Interviewer: The target is the HD domain of ribonuclease Y from Borrelia garinii subsp. bavariensis.

Target sequence: VLSHSKETAIIGEILAKEMKLDPIVVKRACLLHDIGKGMESISENSEGHAITGAELAQSCGESEIVVNAIAAHHNEVKPESLEAIVVQIADAISAS

Starting minibinder: MKEREDVTLKIKIEYIEDEDGDEYIKVTVIIESDDGDPVVVGVFEAPATLDGRIELARELAKFLRSIASRYSIRSLTAEVIQ

Computed backbone of the complex, before any changes:
Amino acid sequence: VLSHSKETAIIGEILAKEMKLDPIVVKRACLLHDIGKGMESISENSEGHAITGAELAQSCGESEIVVNAIAAHHNEVKPESLEAIVVQIADAISAS
Amino acid sequence: MKEREDVTLKIKIEYIEDEDGDEYIKVTVIIESDDGDPVVVGVFEAPATLDGRIELARELAKFLRSIASRYSIRSLTAEVIQ
């Protein structure tokens, strides 16, 4: 069984290709979307990992589209691209 | 051919267990115009297996491309229902 982030990336790549979006951006954002979970012991709630992960990705030089997709995947930040919305959909589809 | 309507696209995603204990994923696509009532325009179901979720994603993406050719999508939101 694939990890959640890996499954999310597979599904997101499929969606992006069918929707004529950038599958590389979507796949990367999907793989990274939960990187903030390592900070959960510091955060007061699970909602923080999307924002914390986006801050980490930004500090590591990820593109603005990838950073926004990570930040927005729990709807606490407005998605600024269709790629960000595809990441949300892929995350939801993979969360069984 | 009429002008495309400007709409908000909502995608509702549910995980459902049937009477036999099998888990399914259900995706409901809803279109809302600025002043109109929400309308369900698509429903997709698949087993909650990896293969089922992948196939559902393919069908959903094809449908969303079809919707995008018919409507001007002003915004899109996605929501998981537990």
């Amino acid at each position: 069984v694939l990890s959640h982030s890996k499954e999310t990336a597979i599904i997101g790549e499929i969606l992006a290709k069918e929707m004529k979006l950038d599958p590389i951006v979507v796949k990367r954002a999907c793989l990274l979307h939960d990187i903030g979970k390592g900070m959960e012991s510091i955060s007061e709630n699970s909602e923080g990992h999307a924002i914390t992960g986006a801050e980490l990705a930004q500090s590591c030089g990820e593109s603005e589209i990838v950073v926004n997709a990570i930040a927005a995947h729990h709807n606490e930040v407005k998605p600024e691209s269709l790629e960000a919305i595809v990441v949300q959909i892929a995350d939801a589809i993979s969360a069984s | 051919m009429k002008e495309r309507e400007d709409v908000t696209l909502k995608i509702k995603i549910e995980y459902i267990e049937d009477e036999d204990g099998d888990e399914y994923i259900k995706v409901t696509v809803i279109i809302e115009s600025d002043d109109g009532d929400p309308v369900v325009v698509g429903v997709f179901e698949a087993p909650a297996t990896l293969d089922g979720r992948i196939e559902l994603a393919r069908e959903l993406a094809k449908f969303l491309r079809s919707i995008a050719s018919r409507y001007s999508i002003r915004s899109l939101t996605a929501e998981v229902i537990q």

Designer: Every structure and binding effect here is predicted, not measured.

Interviewer: The first mutant of the binder is Arg4→Lys/Lys62→Arg. Arg4, in a loop, has no stable contact with the target, and Lys62, on the helix, grazes target Glu18. What happens?

Designer: The pair is favored by the calculation and becomes the working design. Lys4 makes no lasting contact and Arg62 still only grazes Glu18, so the contacts don't explain the gain.

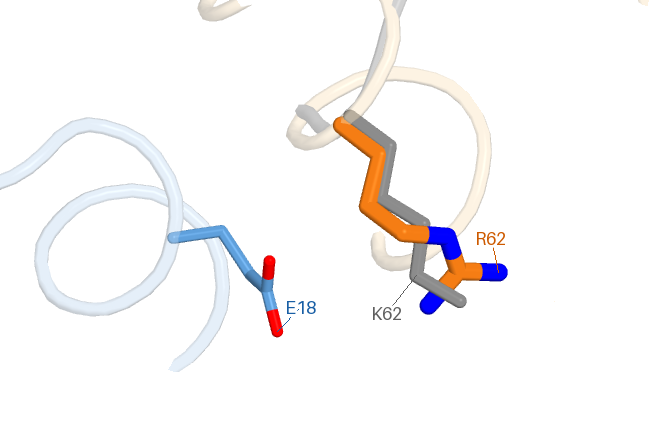
Lys62→Arg beside target Glu18, with the old side chain gray, the new one orange and the target blue. Throughout, dashed lines are the polar contacts of just the one model drawn; the text goes by what most predictions agree on, which may be fewer bonds.

Interviewer: What about Tyr15→Gln/Arg62→Tyr? Tyr15, on the first strand, hydrogen-bonds to the backbone of target Ile93 and Ala95, while Arg62 skims target Glu18.

Designer: That mutant is inferior by the score. Gln15 has no steady partner, Tyr62 stays peripheral, and binder Ile25 loses target Ile93, although binder Arg53 gains contacts nearby. Either edit could be responsible.

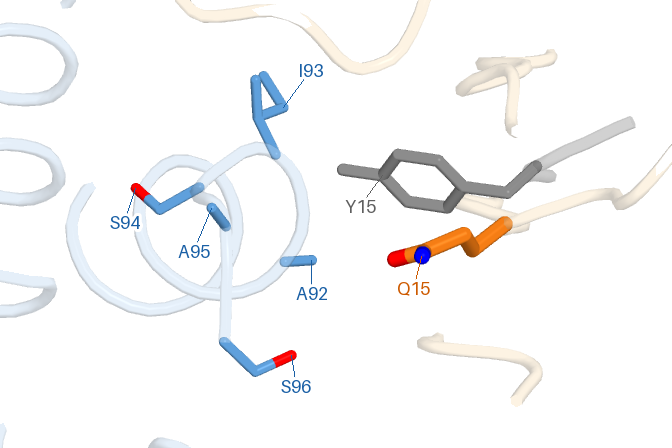
Tyr15→Gln with target residues Ala92 through Ser96.

Interviewer: Next is Ile13→Trp/Arg53→Tyr. Ile13, on the first strand, meets target Ala92. Arg53, on the helix, forms a salt bridge with target Glu7 and a hydrogen bond to the backbone of target Ile93.

Designer: It is predicted to be very harmful, and no reliable binding pose emerges. Tryptophan may be too bulky, and tyrosine cannot supply the charge for the salt bridge.

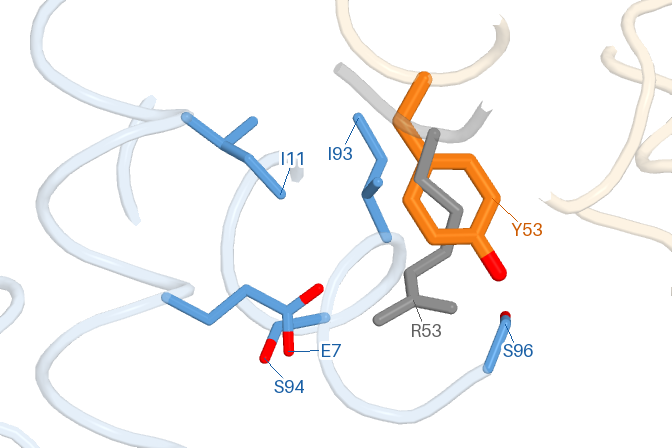
Arg53→Tyr with target Glu7, Ile11 and Ile93.

Interviewer: And Tyr15→Phe/Leu60→Met? Tyr15 bonds to the target backbone, and Leu60, on the helix, lightly brushes target Ile89 and Ile93.

Designer: The calculation strongly disfavors it. Phe15 rests against target Ala95 and Ser96 without the hydrogen bonds, and Met60 brushes target Leu15 and Ile93. These modest changes don't account for so large a drop.

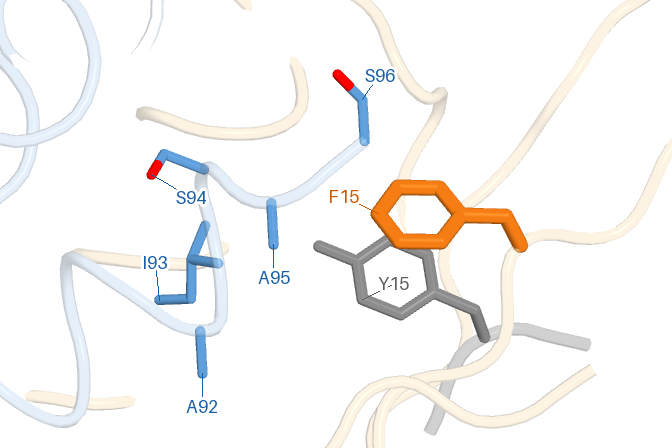
Tyr15→Phe with target residues Ala92 through Ser96.

Interviewer: How does Arg62→Ile/Leu76→Ala fare? Arg62 just reaches target Glu18, and Leu76, on the fourth strand, lies against target Ile85.

Designer: It is predicted to be harmless but no help, so the working design stays. Both new residues keep the old contacts, suggesting that neither position needs its longer side chain.

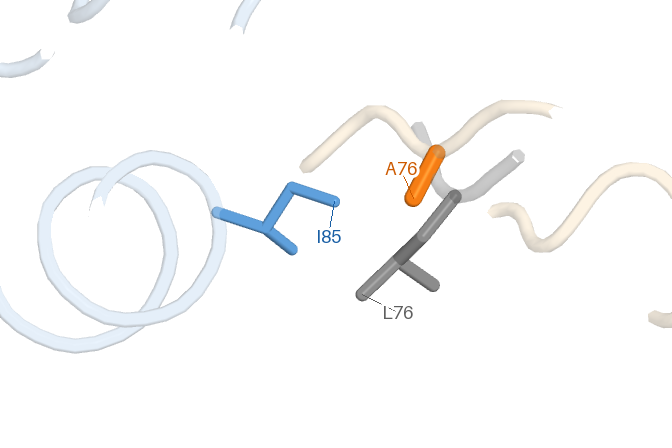
Leu76→Ala beside target Ile85.

Interviewer: Tyr15→Leu/Leu76→Met replaces the tyrosine bonded to the target backbone and the leucine against target Ile85. What follows?

Designer: The two designs are about level by the score, and the edits are not kept. Met76 still meets Ile85. Binder Leu15 has no stable contact, but binder Arg53 gains target Ser94 and Ala95. The tyrosine's hydrogen bonds appear dispensable.

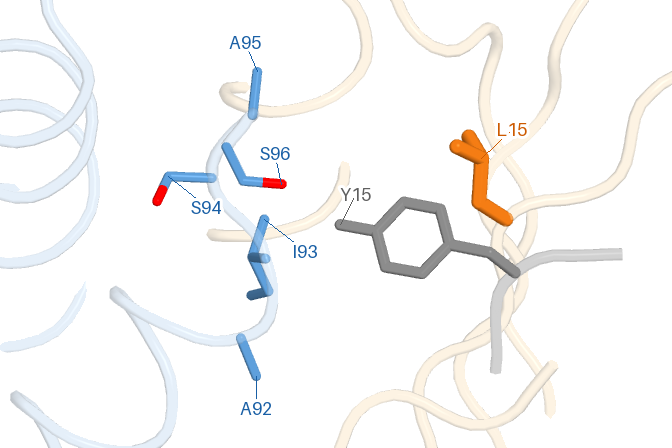
Tyr15→Leu with target residues Ala92 through Ser96.

Interviewer: Then Arg53→Met/Val80→Ile. Arg53 pairs with target Glu7, and Val80, on the fourth strand, touches target Ala92.

Designer: This one is far inferior by the score, with no dependable pose. Methionine is long but uncharged, so losing the salt bridge is a plausible cause, though Ile80 may contribute.

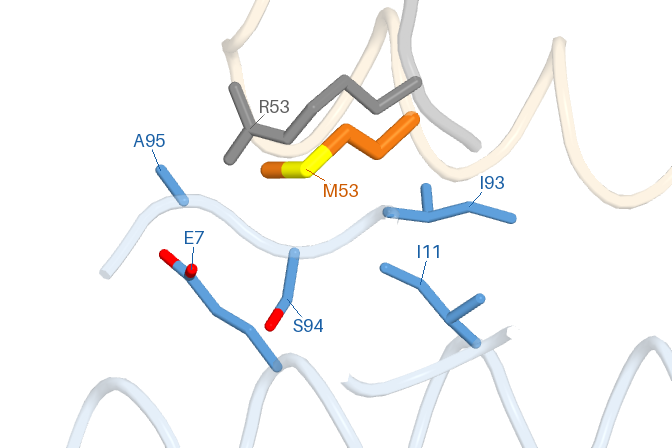
Arg53→Met with target Glu7, Ile11 and Ile93.

Interviewer: What of Ile54→His/Ala57→His, both on the helix? Ile54 skims target Ile10, Ile11 and Ile14, and Ala57 sits against target Leu15.

Designer: It is heavily disfavored by the calculation, and the binder cannot be placed with confidence. Polar rings probably suit this hydrophobic patch poorly.

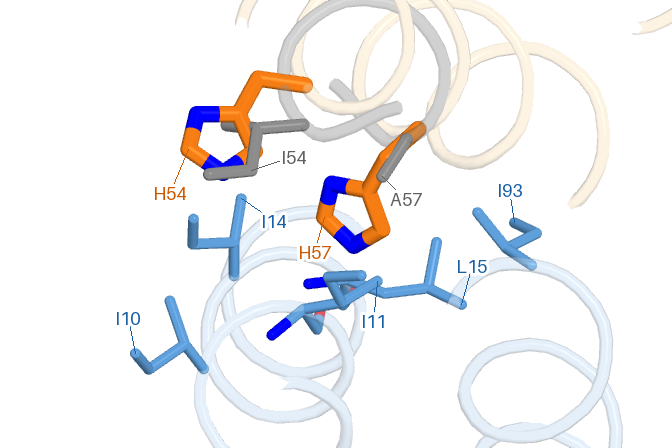
Ile54→His/Ala57→His with target Ile10, Ile11, Ile14 and Leu15.

Interviewer: Next is Tyr15→Leu/Ala78→Val. Tyr15 bonds to the target backbone, and Ala78, on the fourth strand, touches target Gln88.

Designer: The pair is predicted to be helpful and enters the working design. Val78 contacts target Gln88 and Ile89, and its backbone hydrogen-bonds to target Asn75. Binder Leu15 has no steady partner, and binder Arg53 again gains target Ser94 and Ala95, while binder Ile11 and Ile25 lose target Ile89 and Ile93, respectively. Since Tyr15→Leu also appears in a neutral mutant, valine's extra hydrophobic surface is the likelier cause, though no mutant isolates it.

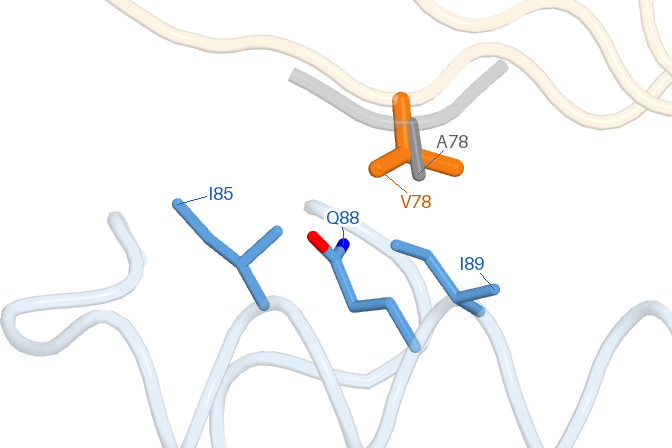
Ala78→Val with target Ile85, Gln88 and Ile89.

Interviewer: And Leu56→Ala/Arg58→Trp, on the helix? Leu56 has no lasting target contact, while Arg58 leans on target Ile14.

Designer: The calculation disfavors it by a wide margin. Trp58 keeps Ile14, Ala56 has no partner, and binder Arg65 loses target Met19. That leaves the size of the drop largely unexplained.

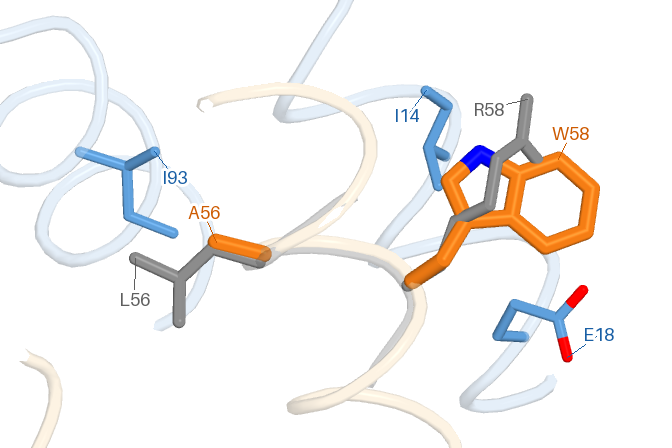
Leu56→Ala/Arg58→Trp with target Ile14, Glu18 and Ile93.

Interviewer: How about Arg53→Ile/Ala61→Val? Arg53 bridges to target Glu7, and Ala61, on the helix, nestles among target Leu15, Glu18 and Met19.

Designer: It is predicted to be very harmful, leaving no trustworthy pose. Isoleucine cannot form the salt bridge, and a branched valine may crowd the space at 61.

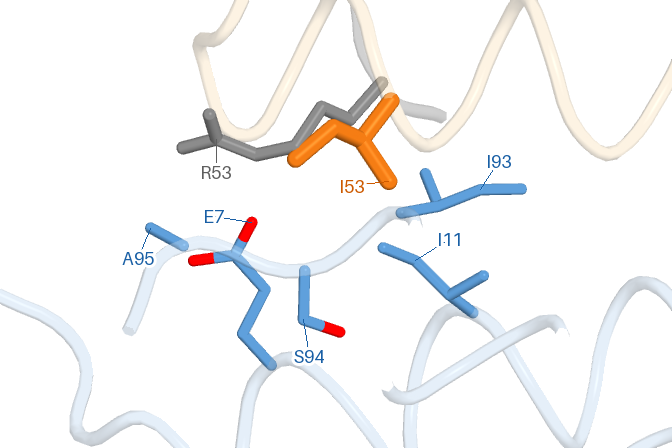
Arg53→Ile, laid onto the earlier design's pose, with target Glu7, Ile11 and Ile93.

Interviewer: In Leu60→Ile/Leu76→Phe, the first leucine brushes target Ile89 and Ile93, and the second meets target Ile85. What is the result?

Designer: The mutant is inferior by the score. Phe76 reaches target Leu82 as well as Ile85, while Ile60 brushes only Ile93 and binder Arg53 loses target Ala95. Several contacts appear elsewhere, so more contact need not mean a better prediction. Isoleucine's branching may suit the helix less well.

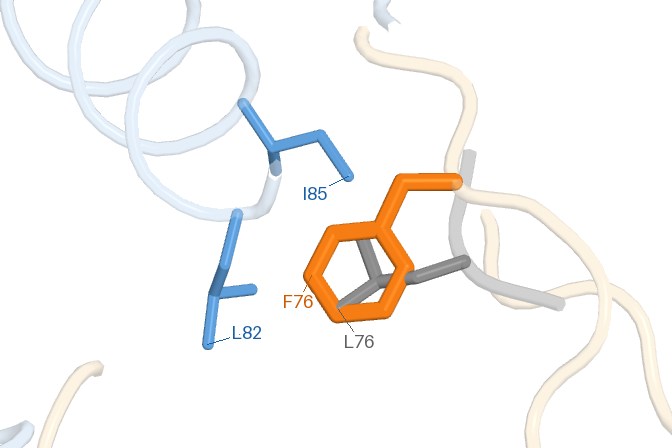
Leu76→Phe with target Leu82 and Ile85.

Interviewer: Next, Arg58→Leu/Val78→Asp. Arg58 touches target Ile14, and Val78 engages target Asn75, Gln88 and Ile89.

Designer: That is strongly disfavored by the calculation. Leu58 keeps Ile14, and Asp78 hydrogen-bonds to Asn75 but gives up Gln88 and Ile89. Binder Ile13 loses Ile89 too. Placing a charge beside that hydrophobic surface is probably costly.

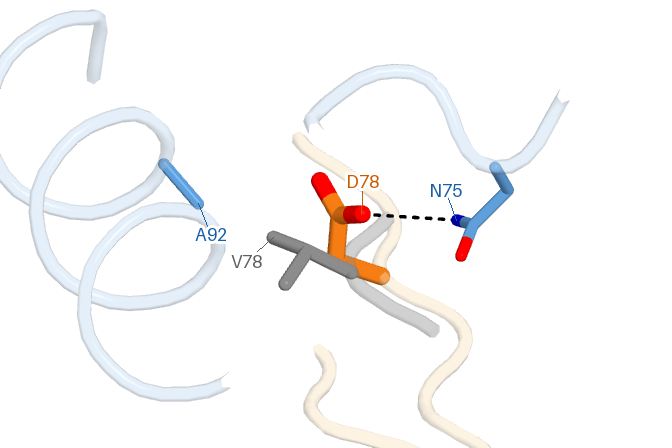
Val78→Asp, with the old binder laid onto the new pose, near target Asn75 and Ala92.

Interviewer: What does Arg53→Lys/Ala57→Lys do? The old residues meet target Glu7 and Leu15, respectively.

Designer: By the score it is far inferior, and no convincing pose remains. Lysine keeps the charge at 53 but may lack arginine's reach and bonding geometry, while at 57 it would push a long, charged chain into a hydrophobic patch.

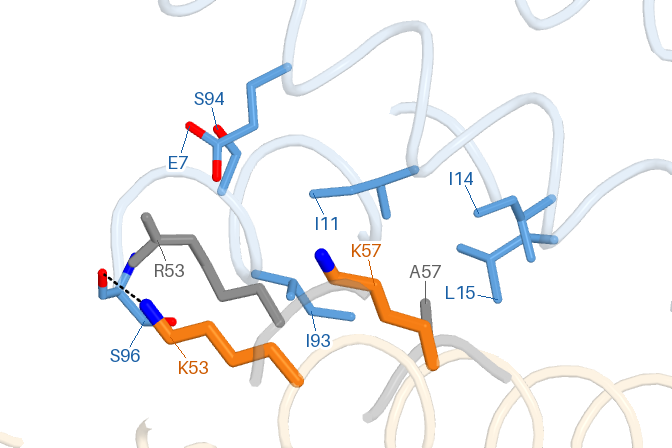
Arg53→Lys/Ala57→Lys with target Glu7, Ile14, Leu15 and Ile93.

Interviewer: And Leu50→Ile/Ala57→Leu? Leu50, early in the helix, touches target Leu2 and Glu7, and Ala57 faces target Leu15.

Designer: The pair is predicted to be very harmful. Leu57 reaches target Ile11, Ile14 and Leu15, but the pose shifts, Ile50 loses its contacts, and binder Arg53 loses its salt bridge. Even hydrophobic bulk at 57 may lever the helix out of place.

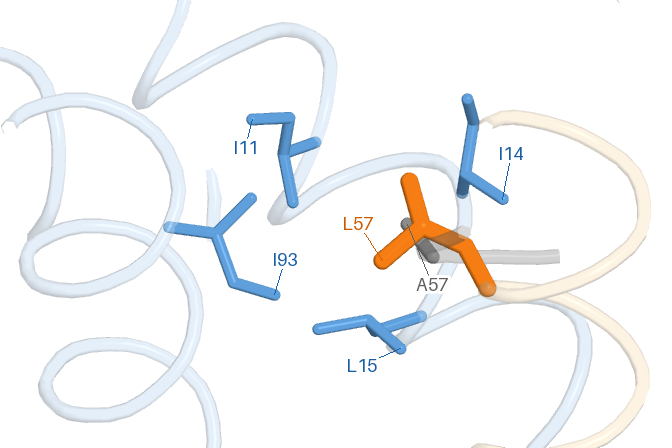
Ala57→Leu with target Ile11, Ile14, Leu15 and Ile93.

Interviewer: Then Ile25→Lys/Val80→Ile. Ile25, on the second strand, grazes target Ile93, and Val80 rests on target Ala92.

Designer: The calculation heavily disfavors it. Lys25 hydrogen-bonds to the backbone of target Ala92 and Ala95, and Ile80 moves to target Gln88. Binder Ile13 and Leu76 lose target Ile89 and Ile85, respectively, though neighbors pick those up. The new bonds seemingly fail to offset the rearranged packing of the sheet.

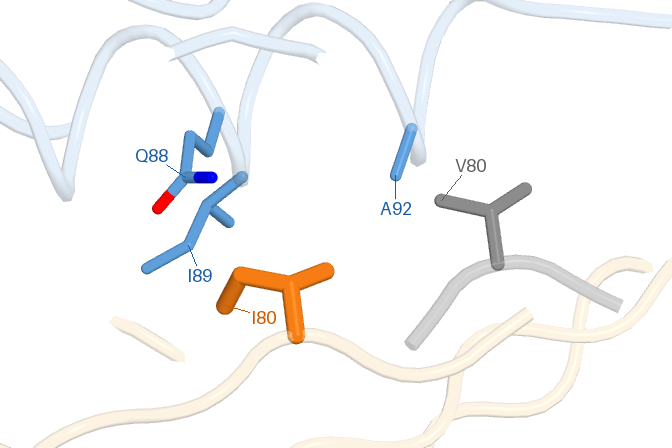
Val80→Ile, with the old binder laid onto the new pose, near target Gln88, Ile89 and Ala92.

Interviewer: What about Ala57→Phe/Arg65→Asn? Ala57 faces target Leu15. Arg65, on the helix, bonds to the backbone of target Glu18 and lies along target Met19 and Lys20, near the lysine's positive charge.

Designer: It is far inferior by the score, with no reliable placement. The ring probably doesn't fit at 57, in line with the other enlargements there, though Asn65 may share the blame.

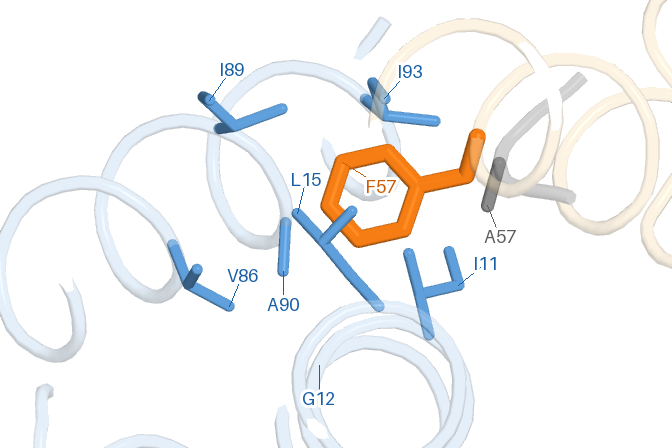
Ala57→Phe with target Ile11, Leu15, Ile89 and Ile93.

Interviewer: And Ala61→Gly/Arg65→Leu? Ala61 touches target Leu15, Glu18 and Met19, and Arg65 spans target Glu18 to Lys20.

Designer: This mutant is superior by the score and becomes the working design. Gly61 only skims its neighbors, while Leu65 lies against Met19 and Lys20. Binder Ala57 gains target Ile14, and binder Leu60 gains target Leu15. Glycine may let the helix settle closer, and leucine may relieve repulsion from Lys20, but the effects can't be separated.

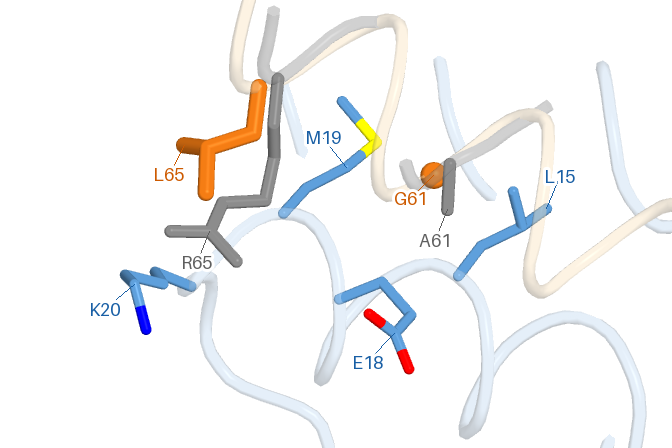
Ala61→Gly/Arg65→Leu with target Leu15, Glu18, Met19 and Lys20.

Interviewer: How does Lys26→Arg/Leu76→Met fare? Lys26, on the second strand, has no stable target contact, and Leu76 meets target Ile85.

Designer: It is predicted to be harmless, with no real gain, and is not kept. Arg26 has no partner and Met76 keeps Ile85, as might be expected of conservative swaps.

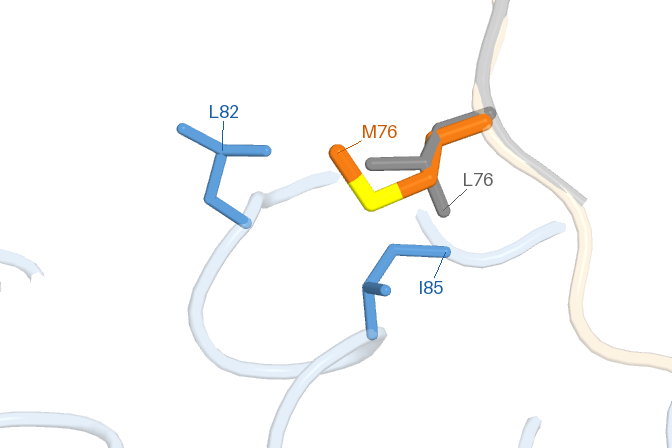
Leu76→Met with target Leu82 and Ile85.

Interviewer: Which design is best overall?

Designer: The working design carrying Arg4→Lys/Tyr15→Leu/Ala61→Gly/Lys62→Arg/Arg65→Leu/Ala78→Val. It is far superior to the start by the score, and its interface is predicted with confidence.

Final sequence: MKEKEDVTLKIKIELIEDEDGDEYIKVTVIIESDDGDPVVVGVFEAPATLDGRIELARELGRFLLSIASRYSIRSLTVEVIQ

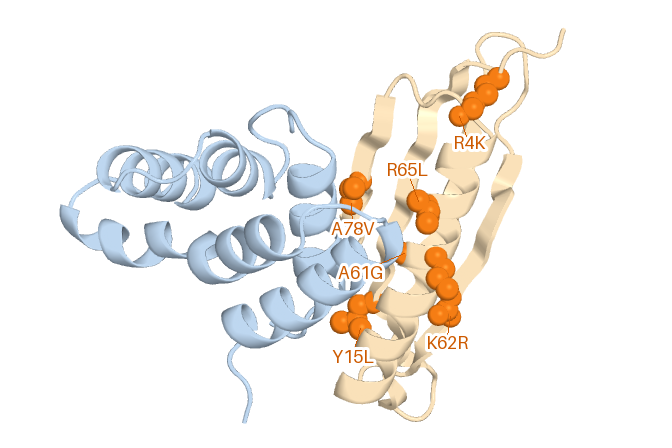
The final complex, with the target pale blue, the binder pale orange and side chains that differ from the start as orange spheres.

Interviewer: So what does this target want from a binder?

Designer: The predictions favor a close-fitting hydrophobic face with one charged anchor, binder Arg53, which reaches target Glu7 and the backbone of target Ile93 and Ser94. Along the binder's helix, they favor small residues at 57 and 61, with Leu50, Ile54, Leu60, Leu64 and Leu65 covering target Leu2, Ile10, Ile14, Leu15 and Met19. On the binder's sheet, they favor modest hydrophobic residues, Ile13, Val78 and Val80, against target Gln88, Ile89 and Ala92. Binder position 76 accepts leucine, methionine or alanine against target Ile85.

The edits come in pairs, so individual blame is an inference. Still, the predictions consistently disfavor mutants that replace binder Arg53, enlarge Ala57 or put isoleucine at 80, and they also argue against a negative charge at 78.